A lone lysine, long and positively charged, stands where a helix gives way to a loop at the site considered here. It belongs to the target, a putative archaeal ribosomal RNA large subunit methyltransferase H. All structures and outcomes below are computed predictions, untested by experiment.

Target sequence: MGRIIVHLHGRPKQKSFSQLIENYGDRLRSRNIKLEIHSDKENPNDYQNQLLKNKLIFLLDEKGSDFSSVEFSDKVTEWSLNSEDVHLAIGPVDGWPQKEKITSKNSITLSKMTFPHELAAVILLEQIYRSTEIIKGTLYHRV

The binder is a nanobody with this starting sequence: QVQLQESGGGLVQAGGSLRLSCAASGNTFALQLMGWYRQAPGKEREFVAAIAVYGKTYYADSVKGRFTISRDNAKNTVYLQMNSLKPEDTAVYYCASNLGEYWGQGTQVTVSS

In silico complex, binder last:
């Protein structure tokens, strides 16, 4: 079965965000969800180009398709049921270098607001965790 | 501990229908998301359909409109109604719970042309 793979460009530098990212990443590992942290020295164009080679890739971008928490959980469930790996990617600190290659089919947003990339990573991981809790039927998500 | 038992597989002509059943026993508290996967010879196991305890359904694109998943929570049983069957639907069909935490033994479905 396929995995959900979350990609970051660079290790988190803010201590509080780093701790949250590690905490959610650890909890998600047992749920077939991988956190892939790329070197911040990787060229941003190479980062984006390699990601776009994947069949199921969603770049986080404020102009991407948005979701409520329930709608996002439905997507996470669909991705977890898929046999193919699904890739979700946080942009480099200065944003995606090739905006013209971002489409409605290869992008999502968690909010129309703009967030620093480390906080966006925390939010993404929390929403994925919330979705896996809904799949397991726990009380974590309260609607 | 959960045990899953599939039934209803068999041989059918293309265009025909079959209904698969999956009866669950044991600690049924774990049966929040129930589903069907299939594995054709020489291929990896692939998702077919799933249903949550509250009724939300999920389908692979290849079966949308042809297959219908349902569940009877009182009987702890999940059903897969397979209509308009194609030779490409030939596989061993496995019942699974909670994204493959528990698996049944599988039931063979063969669709002849």
């Amino acid at each position: 079965m396929g995995r959900i793979i979350v990609h970051l460009h660079g290790r988190p530098k803010q201590k509080s965000f780093s701790q949250l990212i590690e905490n959610y990443g650890d909890r998600l590992r047992s749920r077939n969800i991988k956190l892939e942290i790329h070197s911040d020295k990787e060229n941003p164009n190479d980062y984006q180009n390699q990601l776009l080679k994947n069949k199921l890739i969603f770049l986080l971008d404020e102009k991407g398709s948005d979701f409520s928490s329930v709608e996002f959980s439905d997507k996470v469930t669909e991705w977890s049921l898929n046999s193919e790996d699904v890739h979700l990617a946080i942009g480099p600190v200065d944003g995606w270098p090739q905006k013209e290659k971002i489409t409605s089919k290869n992008s999502i947003t968690l909010s129309k607001m703009t967030f620093p990339h480390e906080l966006a990573a925390v939010i993404l991981l929390e929403q994925i965790y919330r979705s896996t809790e809904i799949i397991k039927g726990t009380l974590y998500h309260r609607v | 501990q959960v045990q899953l038992q599939e039934s209803g597989g068999g041989l059918v002509q293309a265009g025909g229908s079959l209904r698969l059943s999956c009866a669950a026993s044991g600690n049924t508290f774990a049966l929040q998301l129930m589903g069907w996967y299939r594995q054709a010879p020489g291929k990896e196991r692939e998702f077919v359909a799933a249903i949550a305890v509250y009724g939300k359904t999920y389908y692979a694109d290849s079966v949308k409109g042809r297959f219908t998943i349902s569940r009877d929570n009182a009987k702890n049983t999940v059903y897969l109604q397979m209509n308009s069957l194609k030779p490409e639907d030939t596989a061993v069909y496995y019942c699974a719970s909670n994204l493959g935490e528990y698996w049944g033994q599988g039931t063979q479905v063969t669709v002849s042309s």

Numbering is sequential along each chain and follows no antibody scheme. Every substitution is in the binder, whose binding loops are CDR1, CDR2 and CDR3. Each mutant is made from and compared with the baseline, the best design so far.

## Mutant 1

Problem: Is L33Y/Y58V predicted to weaken or strengthen the binder's grip?

Solution: Weaken it. CDR1 gains an aromatic ring at position 33, while CDR2 loses one at 58. Neither this mutant nor the starting design has a reliable modelled placement, so contacts cannot explain the result.

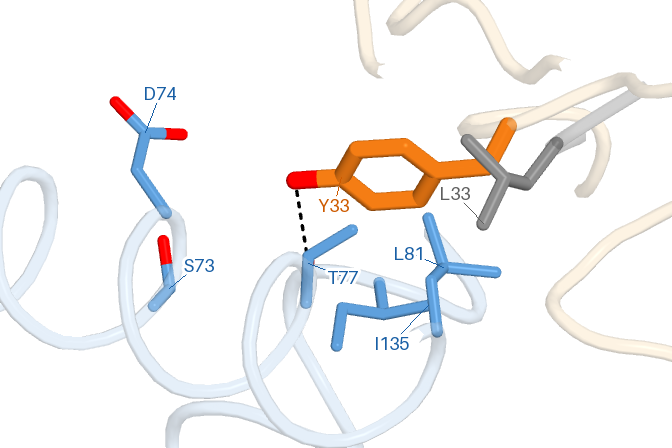
L33Y, with the old side chain gray, the new one orange, and target residues including Thr77, Leu81 and Ile135 blue. Each close-up shows one of several predicted models, with close polar atoms joined by dashes; the text follows the consensus of the predictions, so the two can differ.

## Mutant 2

Problem: Say whether A50W/Y58H raises predicted binding.

Solution: It doesn't; it lowers it. In CDR2, a tiny alanine becomes a bulky tryptophan, and tyrosine becomes the smaller, more polar histidine. Either could be responsible, and the binder's position remains uncertain.

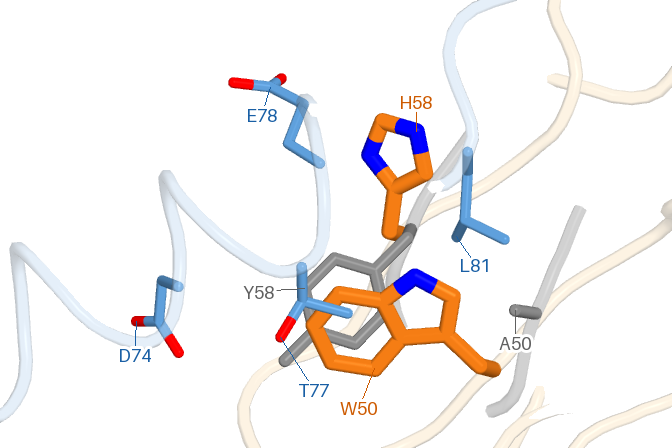
A50W/Y58H beside target Asp74, Thr77, Glu78 and Leu81.

## Mutant 3

Problem: Should L33A/Y58V/L99F be expected to bind worse than the baseline?

Solution: Yes, worse. Side chains shrink in CDR1 and CDR2, while a CDR3 leucine becomes aromatic. Without a dependable complex, the loss cannot be traced to any contact.

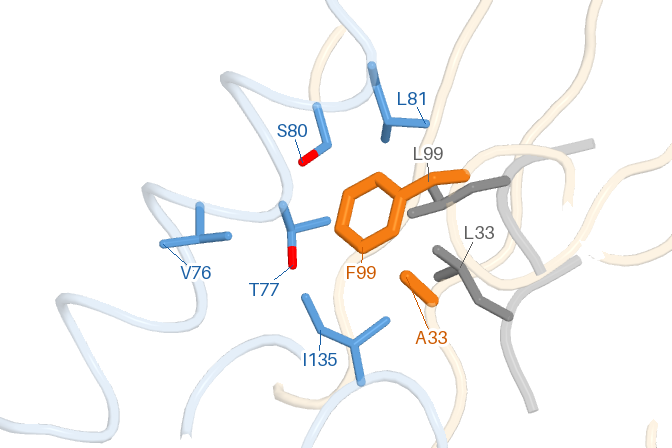
L33A and L99F with target Val76, Thr77, Ser80, Leu81 and Ile135.

## Mutant 4

Problem: Does L33W/Y54T/K56R loosen or tighten the modelled grip?

Solution: It loosens it. Position 33 grows considerably, while CDR2 loses a ring at 54 and keeps its positive charge at 56. The placement is again too doubtful to supply a reason.

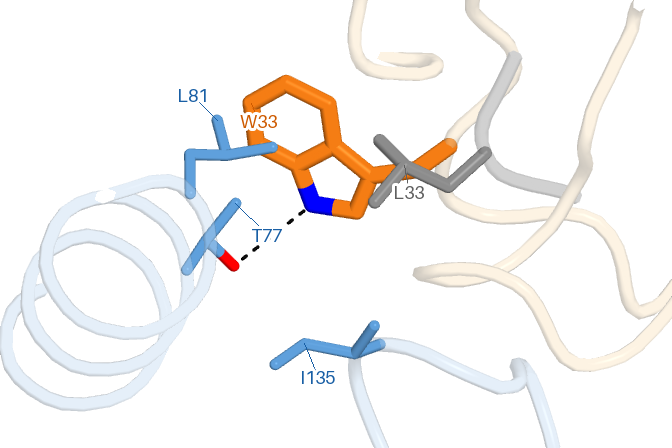
L33W with target Thr77, Leu81 and Ile135.

## Mutant 5

Problem: Say whether L33I/Y58V improves computed binding.

Solution: It doesn't; binding falls. Isoleucine only shifts the branch point of leucine, so the loss of the ring at 58 is the likelier cause. However, Y58V is not isolated here, and there are no reliable contacts to consult.

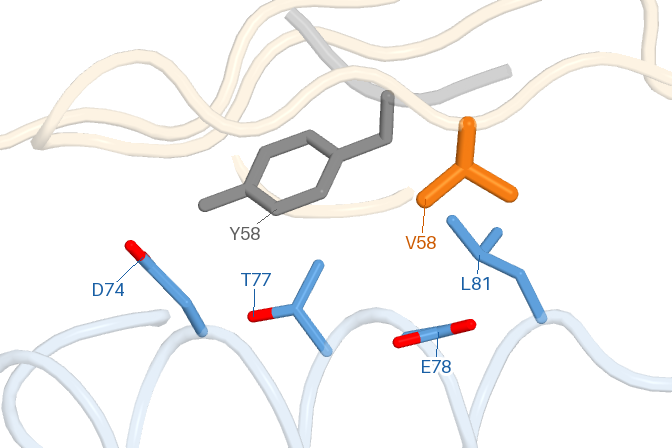
Y58V with target Asp74, Thr77, Glu78 and Leu81.

## Mutant 6

Problem: Is L33Y/Y58N/L99I expected to bind worse than the baseline?

Solution: Yes, worse. Position 33 gains a ring, 58 trades its ring for a small amide, and 99 stays aliphatic. The uncertain complex offers no explanation, and the starting design remains the baseline.

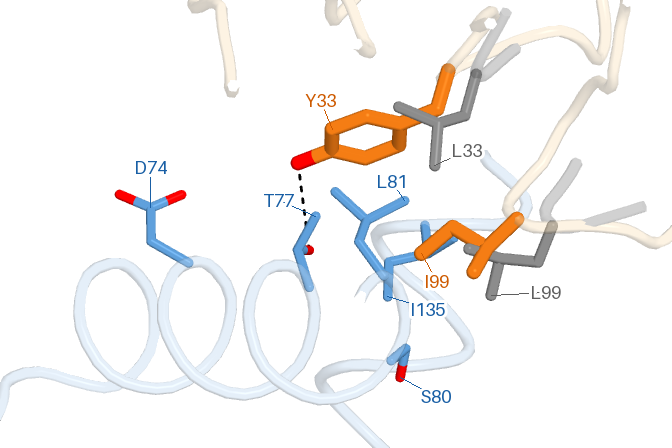
L33Y and L99I with target Asp74, Thr77, Ser80, Leu81 and Ile135.

## Mutant 7

Problem: Does Y58F/G100P weaken or strengthen the predicted grip?

Solution: Neither; it is essentially unchanged. Position 58 loses a hydroxyl, and a rigid proline replaces a flexible CDR3 glycine. The binder still has no convincing placement, and the pair is not kept.

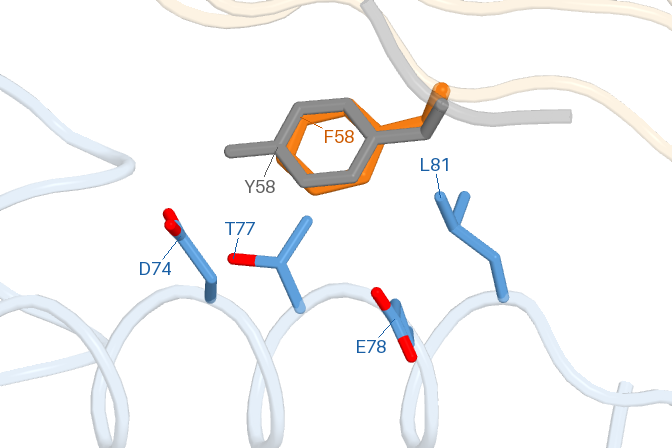
Y58F beside target Asp74, Thr77, Glu78 and Leu81.

## Mutant 8

Problem: Say whether Y58F alone raises predicted binding.

Solution: It does, and this mutant becomes the baseline. The binder now takes a well-defined position, with Phe58 against Thr77, Glu78 and Leu81 on a target helix. This patch plausibly suits a nonpolar ring that has no hydroxyl needing a hydrogen-bond partner. Comparison with mutant 7 suggests that G100P cancels the benefit.

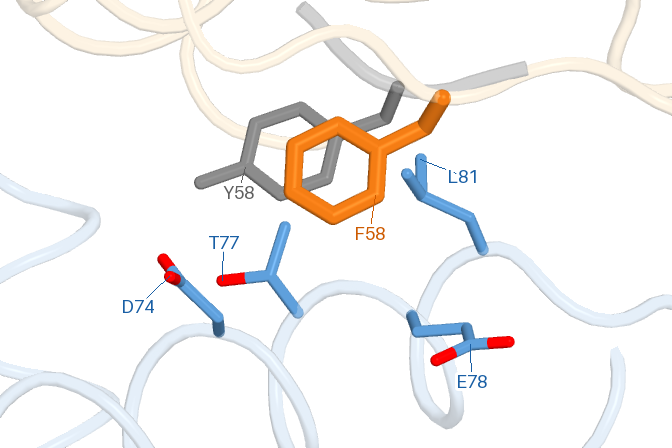
Y58F with target Asp74, Thr77, Glu78 and Leu81.

## Mutant 9

Problem: Should L33Q/G100Q be expected to bind less well than the baseline?

Solution: Yes, less well. In the baseline, binder Leu33 rests against target Thr77 and Ile135, while Gly100 makes no lasting contact. With two polar glutamines in their place, the binder loses its defined position. Altered packing or a less flexible CDR3 could be the cause.

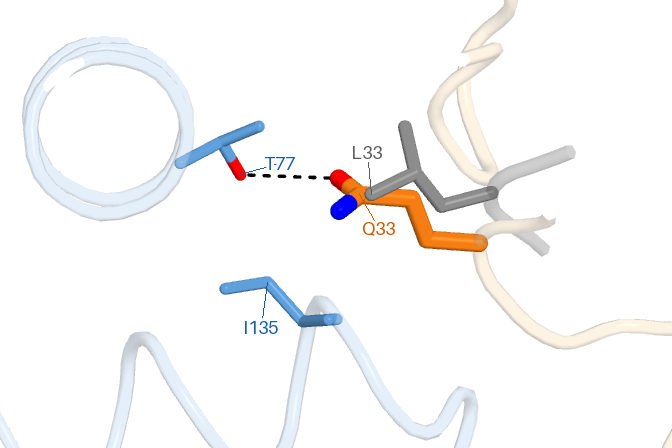
L33Q with target Thr77 and Ile135.

## Mutant 10

Problem: Does F29S/L33Q/N98G weaken or strengthen the computed grip?

Solution: It strengthens it greatly, and all three substitutions join the baseline. Where Leu33 offers only packing, Gln33 hydrogen-bonds to target Thr77, still lies against target Ile135, and forms a backbone-to-backbone hydrogen bond with it. Binder position 29 has no steady contact before or after, and Gly98, like Asn98, only grazes target Ile135 and Lys136.

Elsewhere, binder Leu99 leaves target Ser80 and Leu81 for Arg31 and Lys136, and binder Ala50 also parts from Leu81. Glycine may let CDR3 settle differently while glutamine satisfies the threonine hydroxyl, but no single substitution can take the credit. Since L33Q also appears in mutant 9, its companions evidently matter.

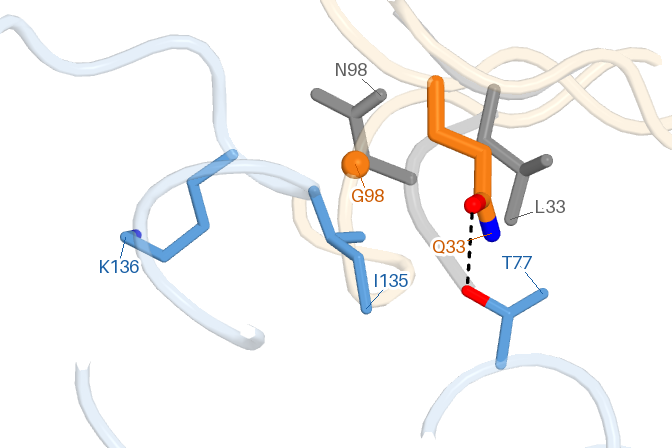
L33Q and N98G with target Thr77, Ile135 and Lys136.

## Mutant 11

Problem: Say whether T28S/G98N increases modelled binding.

Solution: It doesn't; it lowers it. Position 28 in CDR1 makes no steady contact either way. The restored Asn98 presses on target Lys136, while binder Leu99 retreats from target Arg31 and Lys136 to Leu81, and Gln33 loses its hydrogen bond to target Thr77. This partial reversal of mutant 10 supports a role for Gly98 in shaping the loop, although T28S may contribute.

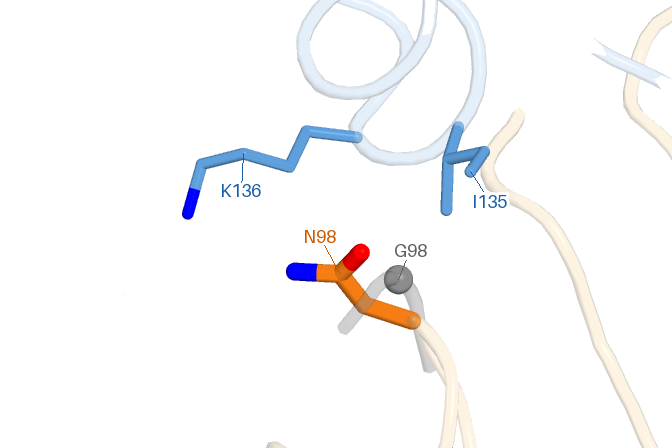
G98N with target Ile135 and Lys136.

## Mutant 12

Problem: Is A30Q/A50M predicted to bind worse than the baseline?

Solution: No, it is predicted to bind better, and both substitutions carry forward. In CDR1, Ala30 only brushes target Gly137, whereas the longer Gln30 lies against both Gly137 and Leu139 in that target loop. In CDR2, Met50 lightly reaches target Thr77 and Leu81, where Ala50 has no steady contact. Longer side chains seem to fill unused space, though their separate contributions are unknown.

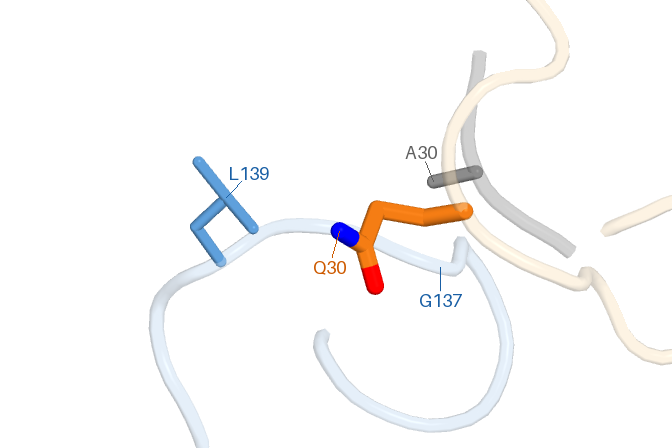
A30Q with target Gly137 and Leu139.

## Mutant 13

Problem: Does Q30E/G98V loosen or tighten the predicted grip?

Solution: It loosens it sharply. The binder can no longer be placed reliably. Glutamate puts a charge where neutral Gln30 meets target Gly137 and Leu139, neither of which can balance it. Valine adds bulk and restricts the backbone where Gly98 skims target Ile135 and Lys136. Either change could upset the fit.

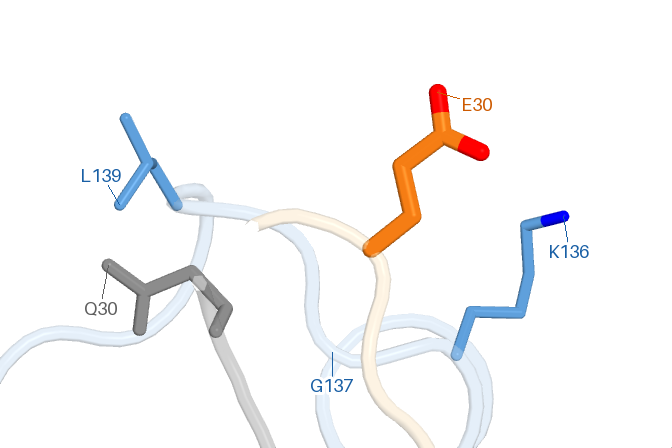
Q30E, laid onto the earlier design's pose, with target Lys136, Gly137 and Leu139.

## Mutant 14

Problem: Say whether Q33H/L99G raises computed binding.

Solution: It doesn't; it lowers it greatly. His33 keeps the backbone hydrogen bond with target Ile135 and sits against Ile134 and Ile135, but loses the bond to Thr77. Leu99 spans target Arg31, Thr132, Ile135 and Lys136, whereas Gly99 scarcely reaches the last two.

The losses spread: binder Gln30 leaves target Gly137, Gln32 loses its hydrogen bond to the target Lys136 backbone, and Val53 leaves target Ile134. Binder Met50 packs more firmly against target Leu81 and Tyr54 gains a hydrogen bond to target Asp74, but these apparently cannot compensate.

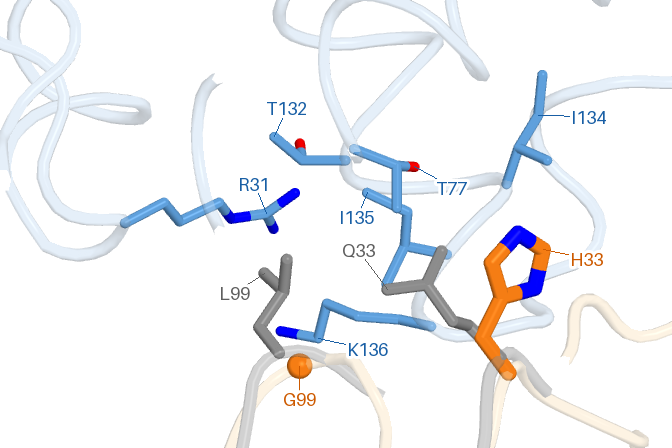
Q33H/L99G with target Arg31, Thr77, Thr132, Ile134, Ile135 and Lys136.

## Mutant 15

Problem: Should Q32N/F58M be expected to bind worse than the baseline?

Solution: Yes, far worse, and no dependable complex emerges. In the baseline, Gln32 of CDR1 lies along target Lys136 and hydrogen-bonds to its backbone, while Phe58 covers target Asp74, Thr77, Glu78 and Leu81. Asparagine, one carbon shorter, may not reach that backbone, and flexible methionine may cover the helix less well than a flat ring.

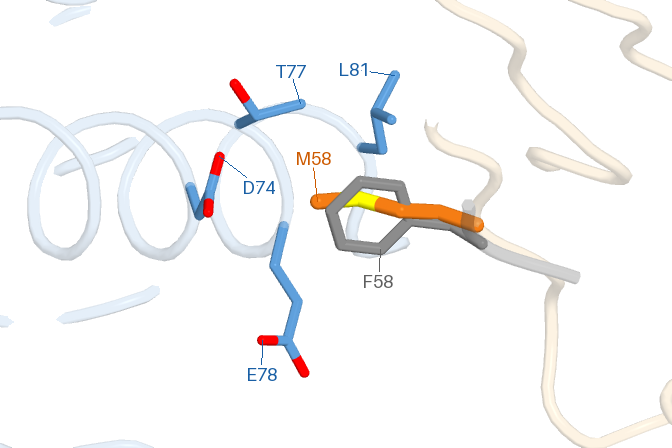
F58M with target Asp74, Thr77, Glu78 and Leu81.

## Mutant 16

Problem: Does E101L weaken or strengthen the modelled grip?

Solution: It weakens it severely. Glu101 in CDR3 forms a salt bridge with target Lys136, whereas uncharged Leu101 finds no steady partner. Binder Gln32 also loses its hydrogen bond to that lysine's backbone, and Leu99 comes away from target Arg31 and Lys136. This substitution stands alone, so the loss belongs to it. The charge pair probably helps hold the neighboring contacts in place.

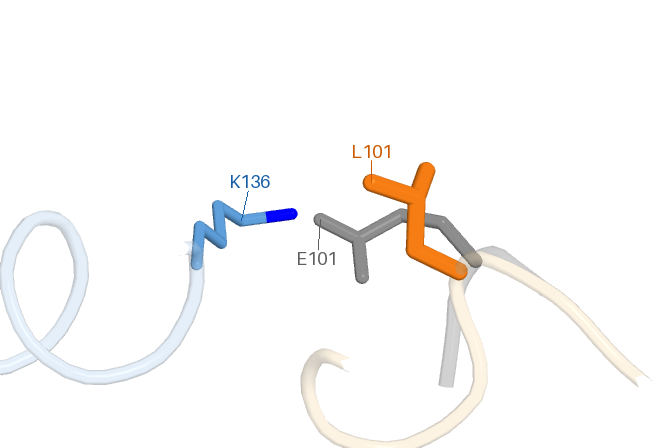
E101L with target Lys136.

## Mutant 17

Problem: Say whether Q32F/F58L/G98A improves predicted binding.

Solution: It doesn't; binding drops steeply, and the placement becomes uncertain. The Phe32 side chain cannot make glutamine's hydrogen bond to the target Lys136 backbone. Leu58 lacks the flat face that Phe58 presents to the target helix, and Ala98 adds a methyl group near target Ile135 and Lys136. Any of these could contribute.

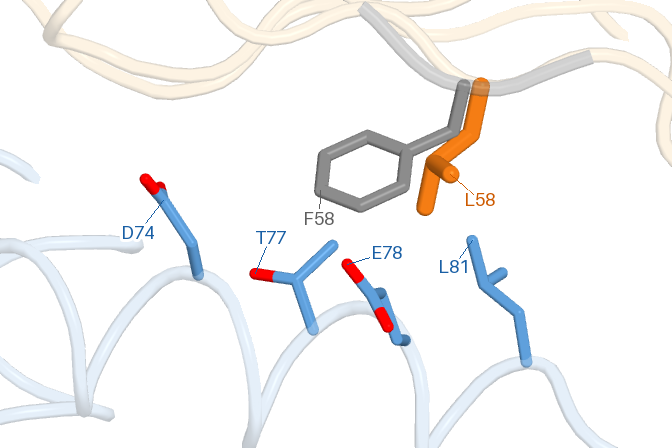
F58L with target Asp74, Thr77, Glu78 and Leu81.

## Mutant 18

Problem: Is F58R/L99N expected to bind worse than the baseline?

Solution: Yes, much worse, with no reliable placement. Arginine might seem suited to target Asp74 and Glu78, but Phe58 also lies on Thr77 and the nonpolar Leu81. Asparagine replaces the leucine that rests on target Arg31, Thr132, Ile135 and Lys136. Losing two hydrophobic contacts probably outweighs any charge attraction.

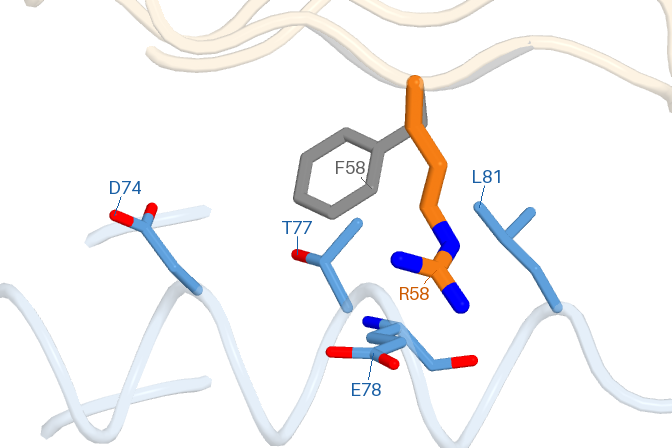
F58R, laid onto the earlier design's pose, with target Asp74, Thr77, Glu78 and Leu81.

## What the predictions favor

The best design is mutant 12, which carries F29S/A30Q/L33Q/A50M/Y58F/N98G. It has a confidently modelled interface and is predicted to bind far better than the starting design.

Its sequence: QVQLQESGGGLVQAGGSLRLSCAASGNTSQLQQMGWYRQAPGKEREFVAMIAVYGKTFYADSVKGRFTISRDNAKNTVYLQMNSLKPEDTAVYYCASGLGEYWGQGTQVTVSS

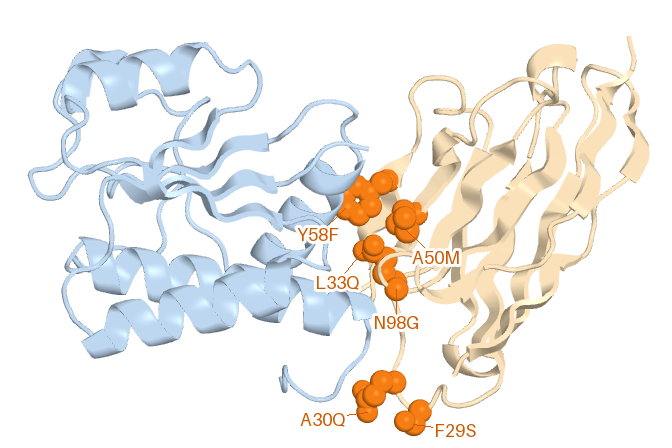
The final complex, with the target pale blue, the binder pale orange, and side chains that differ from the start as orange spheres.

On the target helix from Asp74 to Leu81, the predictions favor a nonpolar aromatic ring at binder position 58. Phenylalanine beats tyrosine in a direct comparison. Beside it, the binder's framework Phe47 meets target Leu81, and Lys56 meets target Asp74. Binder Val53 and Tyr54 extend the packing to target Ile134, with Tyr54 also reaching Val70 and Val143.

Around target Lys136, they favor an acidic side chain at binder position 101 for the salt bridge, a leucine at 99 for packing, and a glycine at 98, probably for loop shape. In CDR1 they favor long, neutral amides: Gln30 against target Gly137 and Leu139, Gln32 bonded to the target Lys136 backbone, and Gln33 linking target Thr77 and Ile135.

The clearest change to avoid is trading the charge of Glu101 for a hydrophobic side chain. Proline at binder position 100 also appears costly. On the less direct evidence of combined substitutions, the predictions disfavor replacing Phe58, enlarging Gly98, making Leu99 small or polar, and exchanging the CDR1 glutamines, even for close chemical relatives.